Side-chain replacements in a nanobody against an AsnC/Lrp protein

The target is the transcription regulator AsnC/Lrp ligand binding domain-containing protein from Candidatus Heimdallarchaeota archaeon LC_3.

Target sequence: MSAGAFVLINSEVGKEQEILVKLRDIPHVVESFAVYGVYDLVIRLEADDLDTLKSVISKNIRTVEFIEKTFTMIIES

Starting nanobody, numbered sequentially along the chain: EVQLVESGGGLVQPGGSLRLSCAASGFTFSNYIDSWVRQAPGKGLEWIGVIFPGGLIFYNPSLKSLVTISRDNSKNTLYLQMNSLRAEDTATYYCARVNPDTSEVATLRDLIWGQGTTVTVSS

Structure prediction before any mutation:
């Protein structure tokens, strides 16, 4: 069984690209984009199980410097 | 009262096309994440795709070649175009909506859901 998530990110002004570079190197991050609107970045994650996905989000993503706010949408099959 | 109403489902032959609509009403926010999700008989929920504020769309890779999502903000309506339909695409199709400002985390069951529209693909 696999698990997926989207993480929407607000960053410090002007730090979007620095964050994208860091996110690209994190395991289970499969896509990342700068976006228009209320959020600055969207990333998509895939993992074999939900616990792995939650761990990567809390320990590896939400801890990245210059991130100010996140919203996580978890997609399970 | 907030409401999402799907329409456009029905019987279609294999290889056919169908466009589903999701009309939204009663929402006071403009910053929504909208999704299409389906449930085949006897199966779990399968996400189809997500449209984010600003218009970026992500598709389930297994369905990407079959579907196109769009949104018409002037009509407050979300669309799902489906092509080259197969019997396995028989399902109830739902739209769902979340305001990301109300929480830090949501799962699919935390979304506001429509009632669904049924698509049957059969000869």
């Amino acid at each position: 069984m696999s698990a997926g998530a989207f993480v929407l990110i607000n960053s410090e002004v002007g730090k979007e690209q620095e964050i994208l570079v860091k996110l690209r190197d994190i395991p289970h991050v499969v896509e990342s984009f700068a976006v228009y609107g209320v959020y600055d970045l969207v990333i998509r994650l895939e993992a074999d199980d939900l616990d792995t996905l939650k761990s990567v989000i809390s320990k590896n993503i939400r801890t990245v410097e210059f991130i100010e706010k996140t919203f996580t949408m978890i997609i399970e099959s | 009262e907030v409401q999402l109403v799907e329409s456009g489902g029905g019987l279609v032959q294999p290889g056919g096309s169908l466009r589903l609509s999701c009309a939204a009403s009663g929402f006071t926010f403009s910053n929504y994440i909208d999704s299409w999700v389906r449930q085949a008989p006897g199966k779990g929920l399968e996400w189809i795709g997500v449209i984010f504020p600003g218009g970026l769309i992500f598709y389930n890779p297994s369905l990407k070649s079959l579907v196109t999502i769009s949104r018409d903000n002037s009509k407050n309506t979300l669309y799902l175009q489906m092509n080259s339909l197969r019997a396995e695409d028989t399902a109830t199709y739902y739209c769902a909506r979340v305001n990301p400002d109300t929480s830090e985390v949501a799962t699919l069951r935390d979304l506001i859901w429509g009632q669904g529209t049924t698509v049957t693909v059969s000869s």

Every structure and outcome here is a computed prediction, untested by experiment.

Does N31M make the starting design a better or a worse binder?

Result: Neither; predicted binding stays comparable. In the binder's CDR1, Asn31 and Met31 both rest against target Val38, so the greasier side chain finds no new partner. The starting design remains the incumbent, the best so far, and replacements carry forward only when they improve on it.

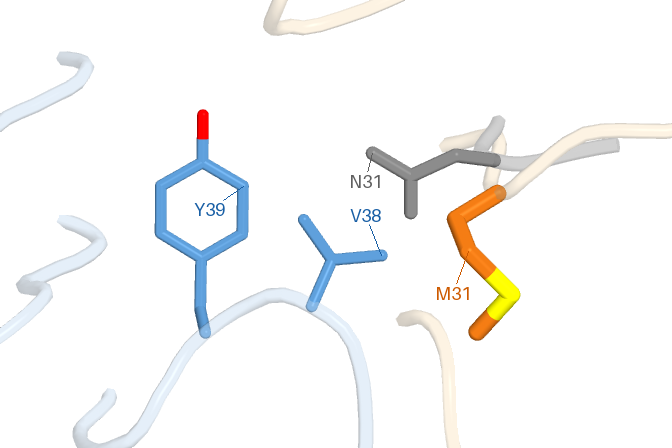
N31M beside target Val38 and Tyr39, with the old side chain gray, the new one orange and target residues blue. In every panel, a dashed line is a polar contact in that particular model; the discussion ignores those that don't recur across predictions.

After P53E, does the binder attach better?

Result: No, it is predicted to attach about as before. In CDR2, Pro53 only grazes target Tyr36, whereas Glu53 lies against target Gly37 and Val38 and hydrogen-bonds to the Val38 backbone. The cost of stripping water from a carboxylate may offset these gains.

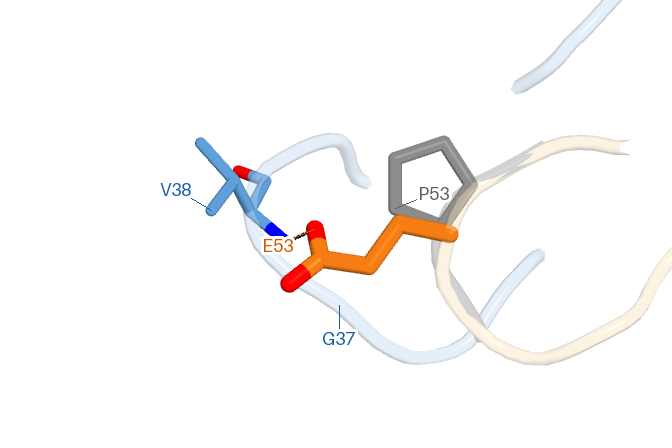
P53E with target Gly37 and Val38.

Where does the L108S mutant stand relative to the incumbent?

Result: Level with it in modelled binding. Leu108 in CDR3 brushes target Ile74, Ile75 and Glu76, and serine brushes only Ile74, so there was probably little packing to lose. The salt bridge from binder Asp101 to target Lys69 also disappears.

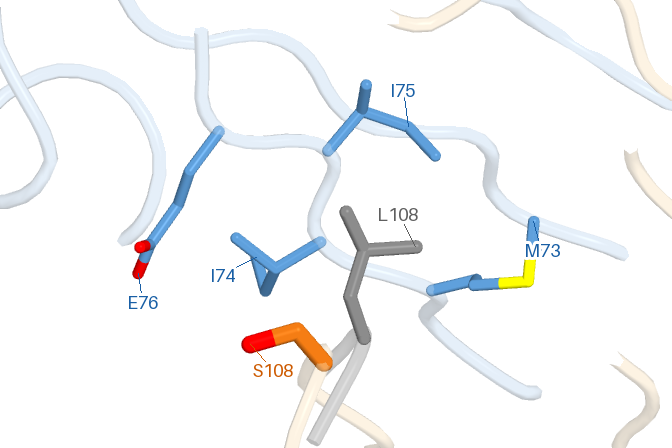
L108S with target Met73, Ile74, Ile75 and Glu76.

Could G54L give the binder a tighter hold?

Result: No, the computed hold stays similar. Leucine turns this CDR2 glycine's glancing contact with target Tyr36 into real packing. Losses elsewhere may cancel that: binder Leu56, Phe58 and Asp101 part from target Phe33, Arg44 and Lys69, respectively.

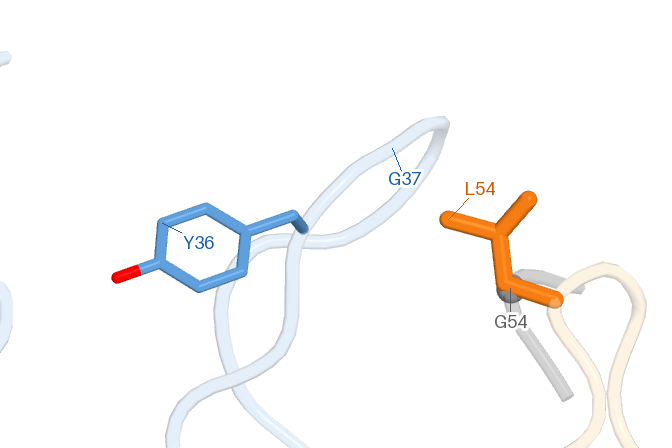
G54L with target Tyr36 and Gly37.

Would you expect L56Y with E104K to destabilise the complex?

Result: No, predicted stability stays about the same. In CDR2, Tyr56 keeps leucine's contact with target Val35 but trades target Phe33 for a hydrogen bond to the Tyr36 backbone. In CDR3, Lys104 loses glutamate's salt bridge to target Arg62 but retains the backbone hydrogen bond to target Thr72, which may be why the charge reversal is tolerated.

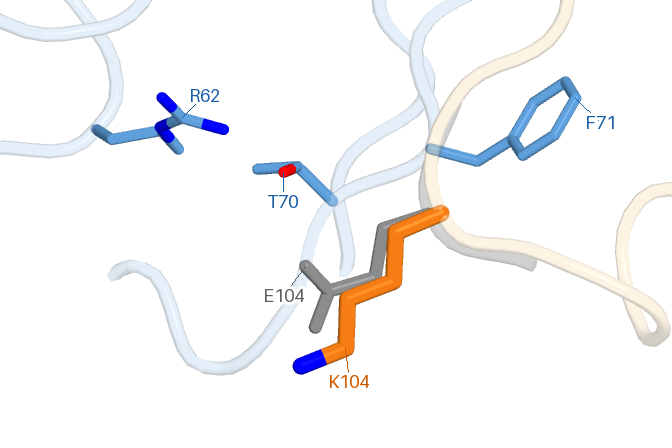
E104K with target Arg62, Thr70 and Phe71.

Should the mutant carrying F52L and D101E bind worse than the incumbent?

Result: No, it is expected to bind about the same. Phe52 in CDR2 meets target Phe6, Leu8 and Val42, while leucine keeps only Leu8. In CDR3, Glu101 merely skims target Lys69, where aspartate formed a salt bridge. Neither the ring nor the bridge appears essential.

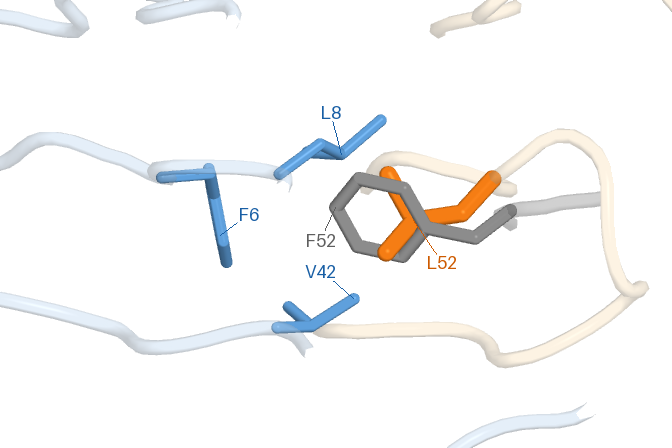
F52L with target Phe6, Leu8 and Val42.

Does D101S make a better or a worse binder?

Result: Neither; it is predicted to be comparable. Binder Ser101 gives up the salt bridge to target Lys69 and only grazes target Tyr39. The bridge seems to be worth little, as is common when water competes for the charges.

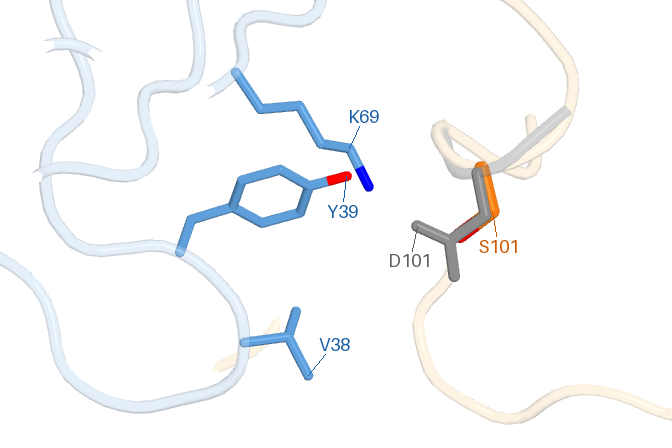
D101S with target Val38, Tyr39 and Lys69.

After A106V, does the binder attach better than before?

Result: Yes, it is predicted to attach better. Ala106 in CDR3 sits against target Phe71 and makes backbone hydrogen bonds with Thr72 and Ile74 of the same strand. Valine keeps all this and also reaches target Met73, while binder Leu108 gains a backbone hydrogen bond to target Ile74. A larger, beta-branched side chain suits an extended backbone and plausibly improves both packing and strand pairing. A106V joins the incumbent.

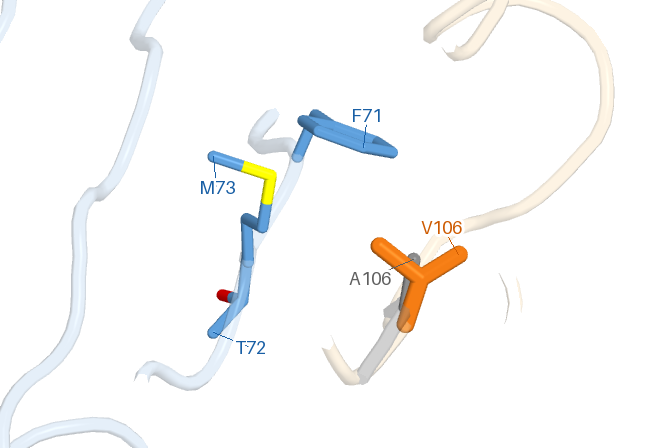
A106V with target Phe71, Thr72 and Met73.

Where does the I57A mutant stand against this incumbent?

Result: Level in predicted binding. Neither isoleucine nor alanine at this CDR2 position makes lasting contact with the target. The neighbouring binder Phe58 loses its contact with target Arg44, at no evident cost.

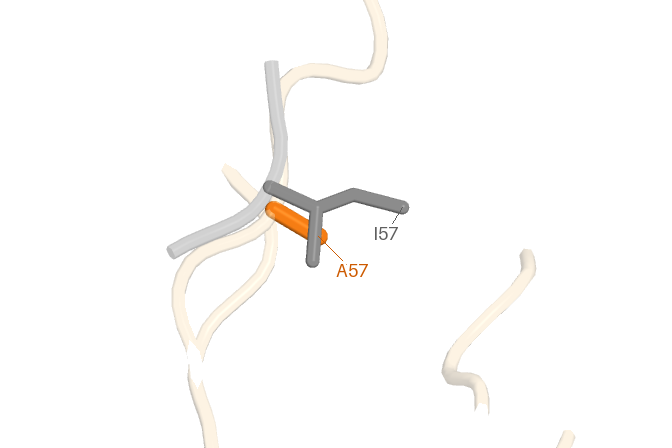
I57A, with no target residue close enough to draw.

Could P53S tighten the hold on the target?

Result: No, the modelled hold stays similar. Binder Pro53 hardly reaches target Tyr36, and serine has no stable partner, so little seems to be at stake. Binder Asp101 again loses its bridge to target Lys69.

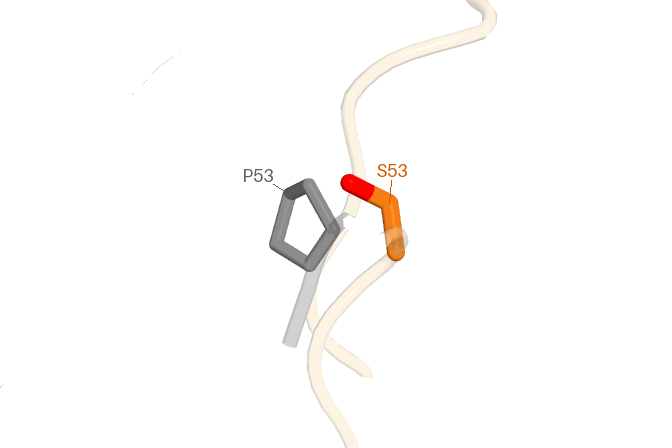
P53S, with no target residue near enough to show.

Would you expect F52I to destabilise the complex?

Result: No, the complex is predicted to be stabilised. Binder Phe52 touches target Phe6, Leu8 and Val42, yet Ile52 here keeps only Val42, so the contacts do not explain the gain. Leucine brought no improvement earlier, which may point to isoleucine's shape, although that mutant also differed elsewhere. F52I is carried forward with A106V.

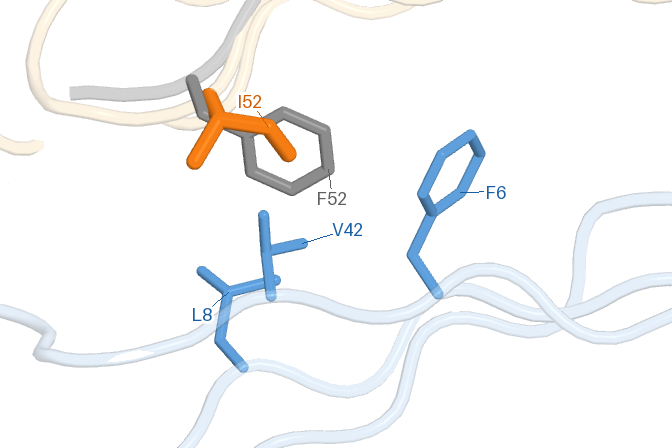
F52I with target Phe6, Leu8 and Val42.

Should the E104F mutant bind worse than the incumbent?

Result: No, predicted binding is about the same. In this incumbent, binder Glu104 already lacks its salt bridge, and phenylalanine preserves the backbone hydrogen bond to target Thr72. The position appears to work mainly through its backbone.

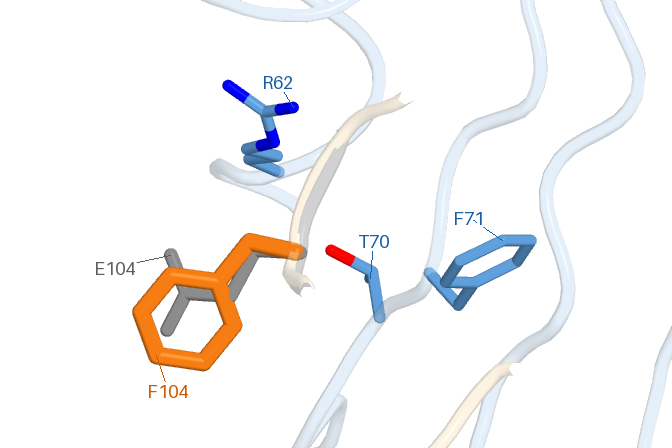
E104F with target Arg62, Thr70 and Phe71.

Do N31L and L56I together make a better or a worse binder?

Result: Neither; computed binding stays comparable. Binder Leu31 loses asparagine's contact with target Val38, while binder Ile56 keeps target Phe33 and adds Val35. Binder Asp101 also gains a hydrogen bond to target Tyr39. These changes may cancel, or each may matter little.

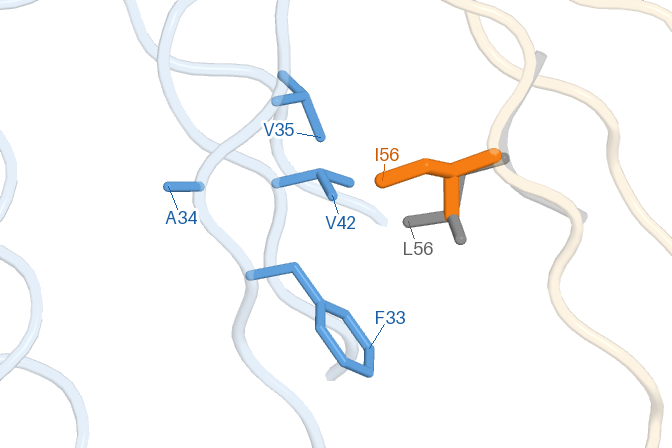
L56I with target Phe33, Ala34, Val35 and Val42.

After I33R, does the binder attach better?

Result: No, it is predicted to attach far less well. Ile33 in CDR1 nestles against target Leu8, Phe71 and Met73, a hydrophobic patch on the strands. The arginine mutant cannot be placed reliably on the target, so its contacts are unknown. A long, charged side chain is probably too costly to bury there.

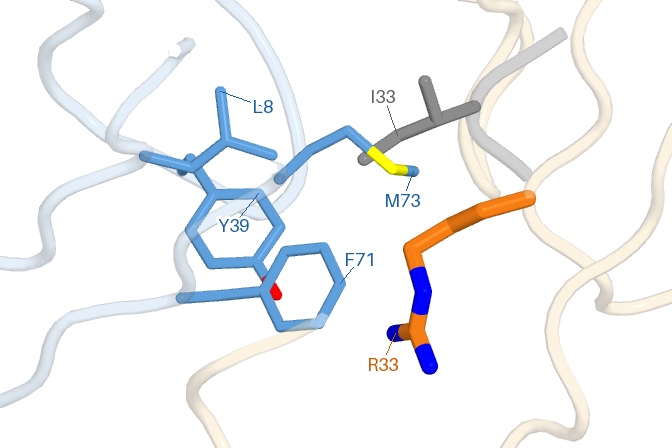
I33R with target Leu8, Tyr39, Phe71 and Met73.

Where does the mutant with F58Y and E104L stand relative to the incumbent?

Result: Far behind in predicted binding. Phe58 in CDR2 lies against target Phe6, Glu31, Phe33, Val42 and Arg44, and tyrosine loses Glu31 and Arg44. Binder Leu104 keeps the backbone bond to target Thr72, but binder Leu108 loses its bond to target Ile74. Binder Trp47 and Leu111 also come away from target Arg44 and Met73, respectively. This mutant alone cannot divide the blame between its replacements.

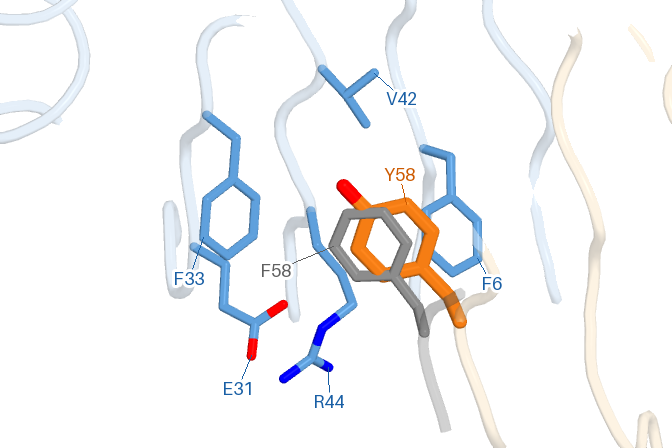
F58Y in the double mutant, with target Phe6, Glu31, Phe33, Val42 and Arg44.

Could F58Y alone give a tighter hold?

Result: No, the predicted hold is looser. Binder Tyr58 again loses target Glu31 and Arg44, while binder Trp47 and Val50 lose target Arg44 and Met73, respectively. The added hydroxyl probably fits poorly where the plain ring sat snugly. The setback is smaller than the double mutant's, suggesting that E104L added harm in that pairing and that the side chain at 104 is not always irrelevant.

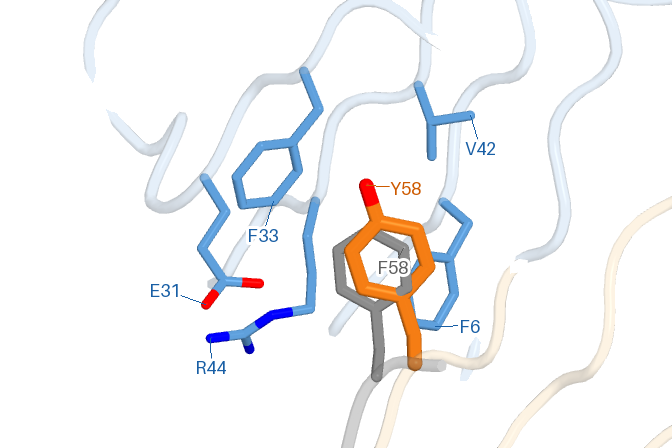
F58Y alone, with target Phe6, Glu31, Phe33, Val42 and Arg44.

Would you expect S103L with V105E to destabilise the complex?

Result: No, it is predicted to be stabilised. In CDR3, Leu103 settles against target Phe71, which serine only skimmed. Binder Glu105 keeps valine's contact with target Thr72, adds Ile74, and forms salt bridges with the target's helical residues Lys54 and Arg62. Both added hydrophobic packing and complementary charge could help, but neither replacement is tested alone. Both are kept.

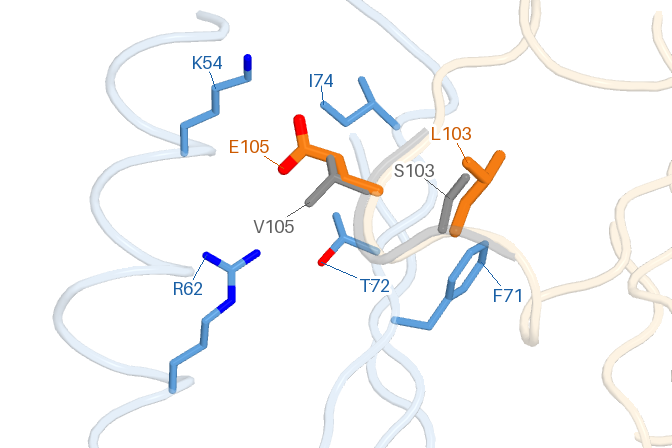
V105E and S103L with target Lys54, Arg62, Phe71, Thr72 and Ile74.

The best design overall carries F52I, S103L, V105E and A106V, and is predicted to bind far better than the start, with a confidently modelled interface.

Final sequence: EVQLVESGGGLVQPGGSLRLSCAASGFTFSNYIDSWVRQAPGKGLEWIGVIIPGGLIFYNPSLKSLVTISRDNSKNTLYLQMNSLRAEDTATYYCARVNPDTLEEVTLRDLIWGQGTTVTVSS

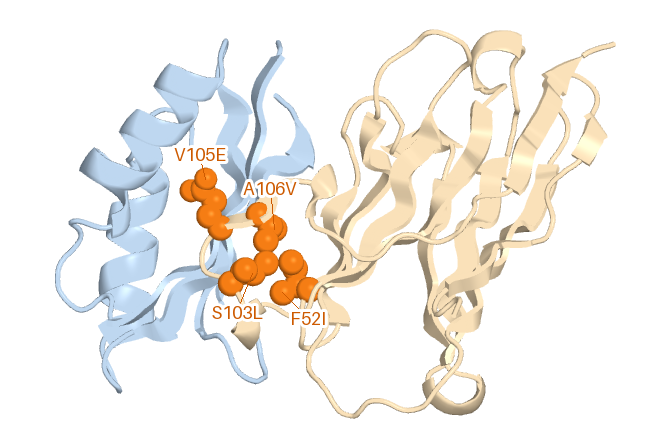
The final complex, with the target pale blue, the binder pale orange and the replaced side chains as orange spheres.

The predictions favor a binder that covers the target's strands with nonpolar side chains. Binder Ile33 covers target Leu8, Phe71 and Met73, and binder Trp47, Val50 and Phe58 gather around target Phe6. At binder position 52, beside target Leu8 and Val42, isoleucine is preferred to phenylalanine.

They also favor a CDR3 whose backbone, at 104, 106 and 108, pairs with target Thr72 and Ile74. Valine suits binder position 106, as does the combination of leucine at 103, against target Phe71, and glutamate at 105, facing target Lys54 and Arg62.

The replacements to avoid in the binder are arginine at 33 and tyrosine at 58, especially with leucine at 104. Those tried at 31, 53, 54, 56, 57, 101 and 108 leave predicted binding about the same, even when they add a contact.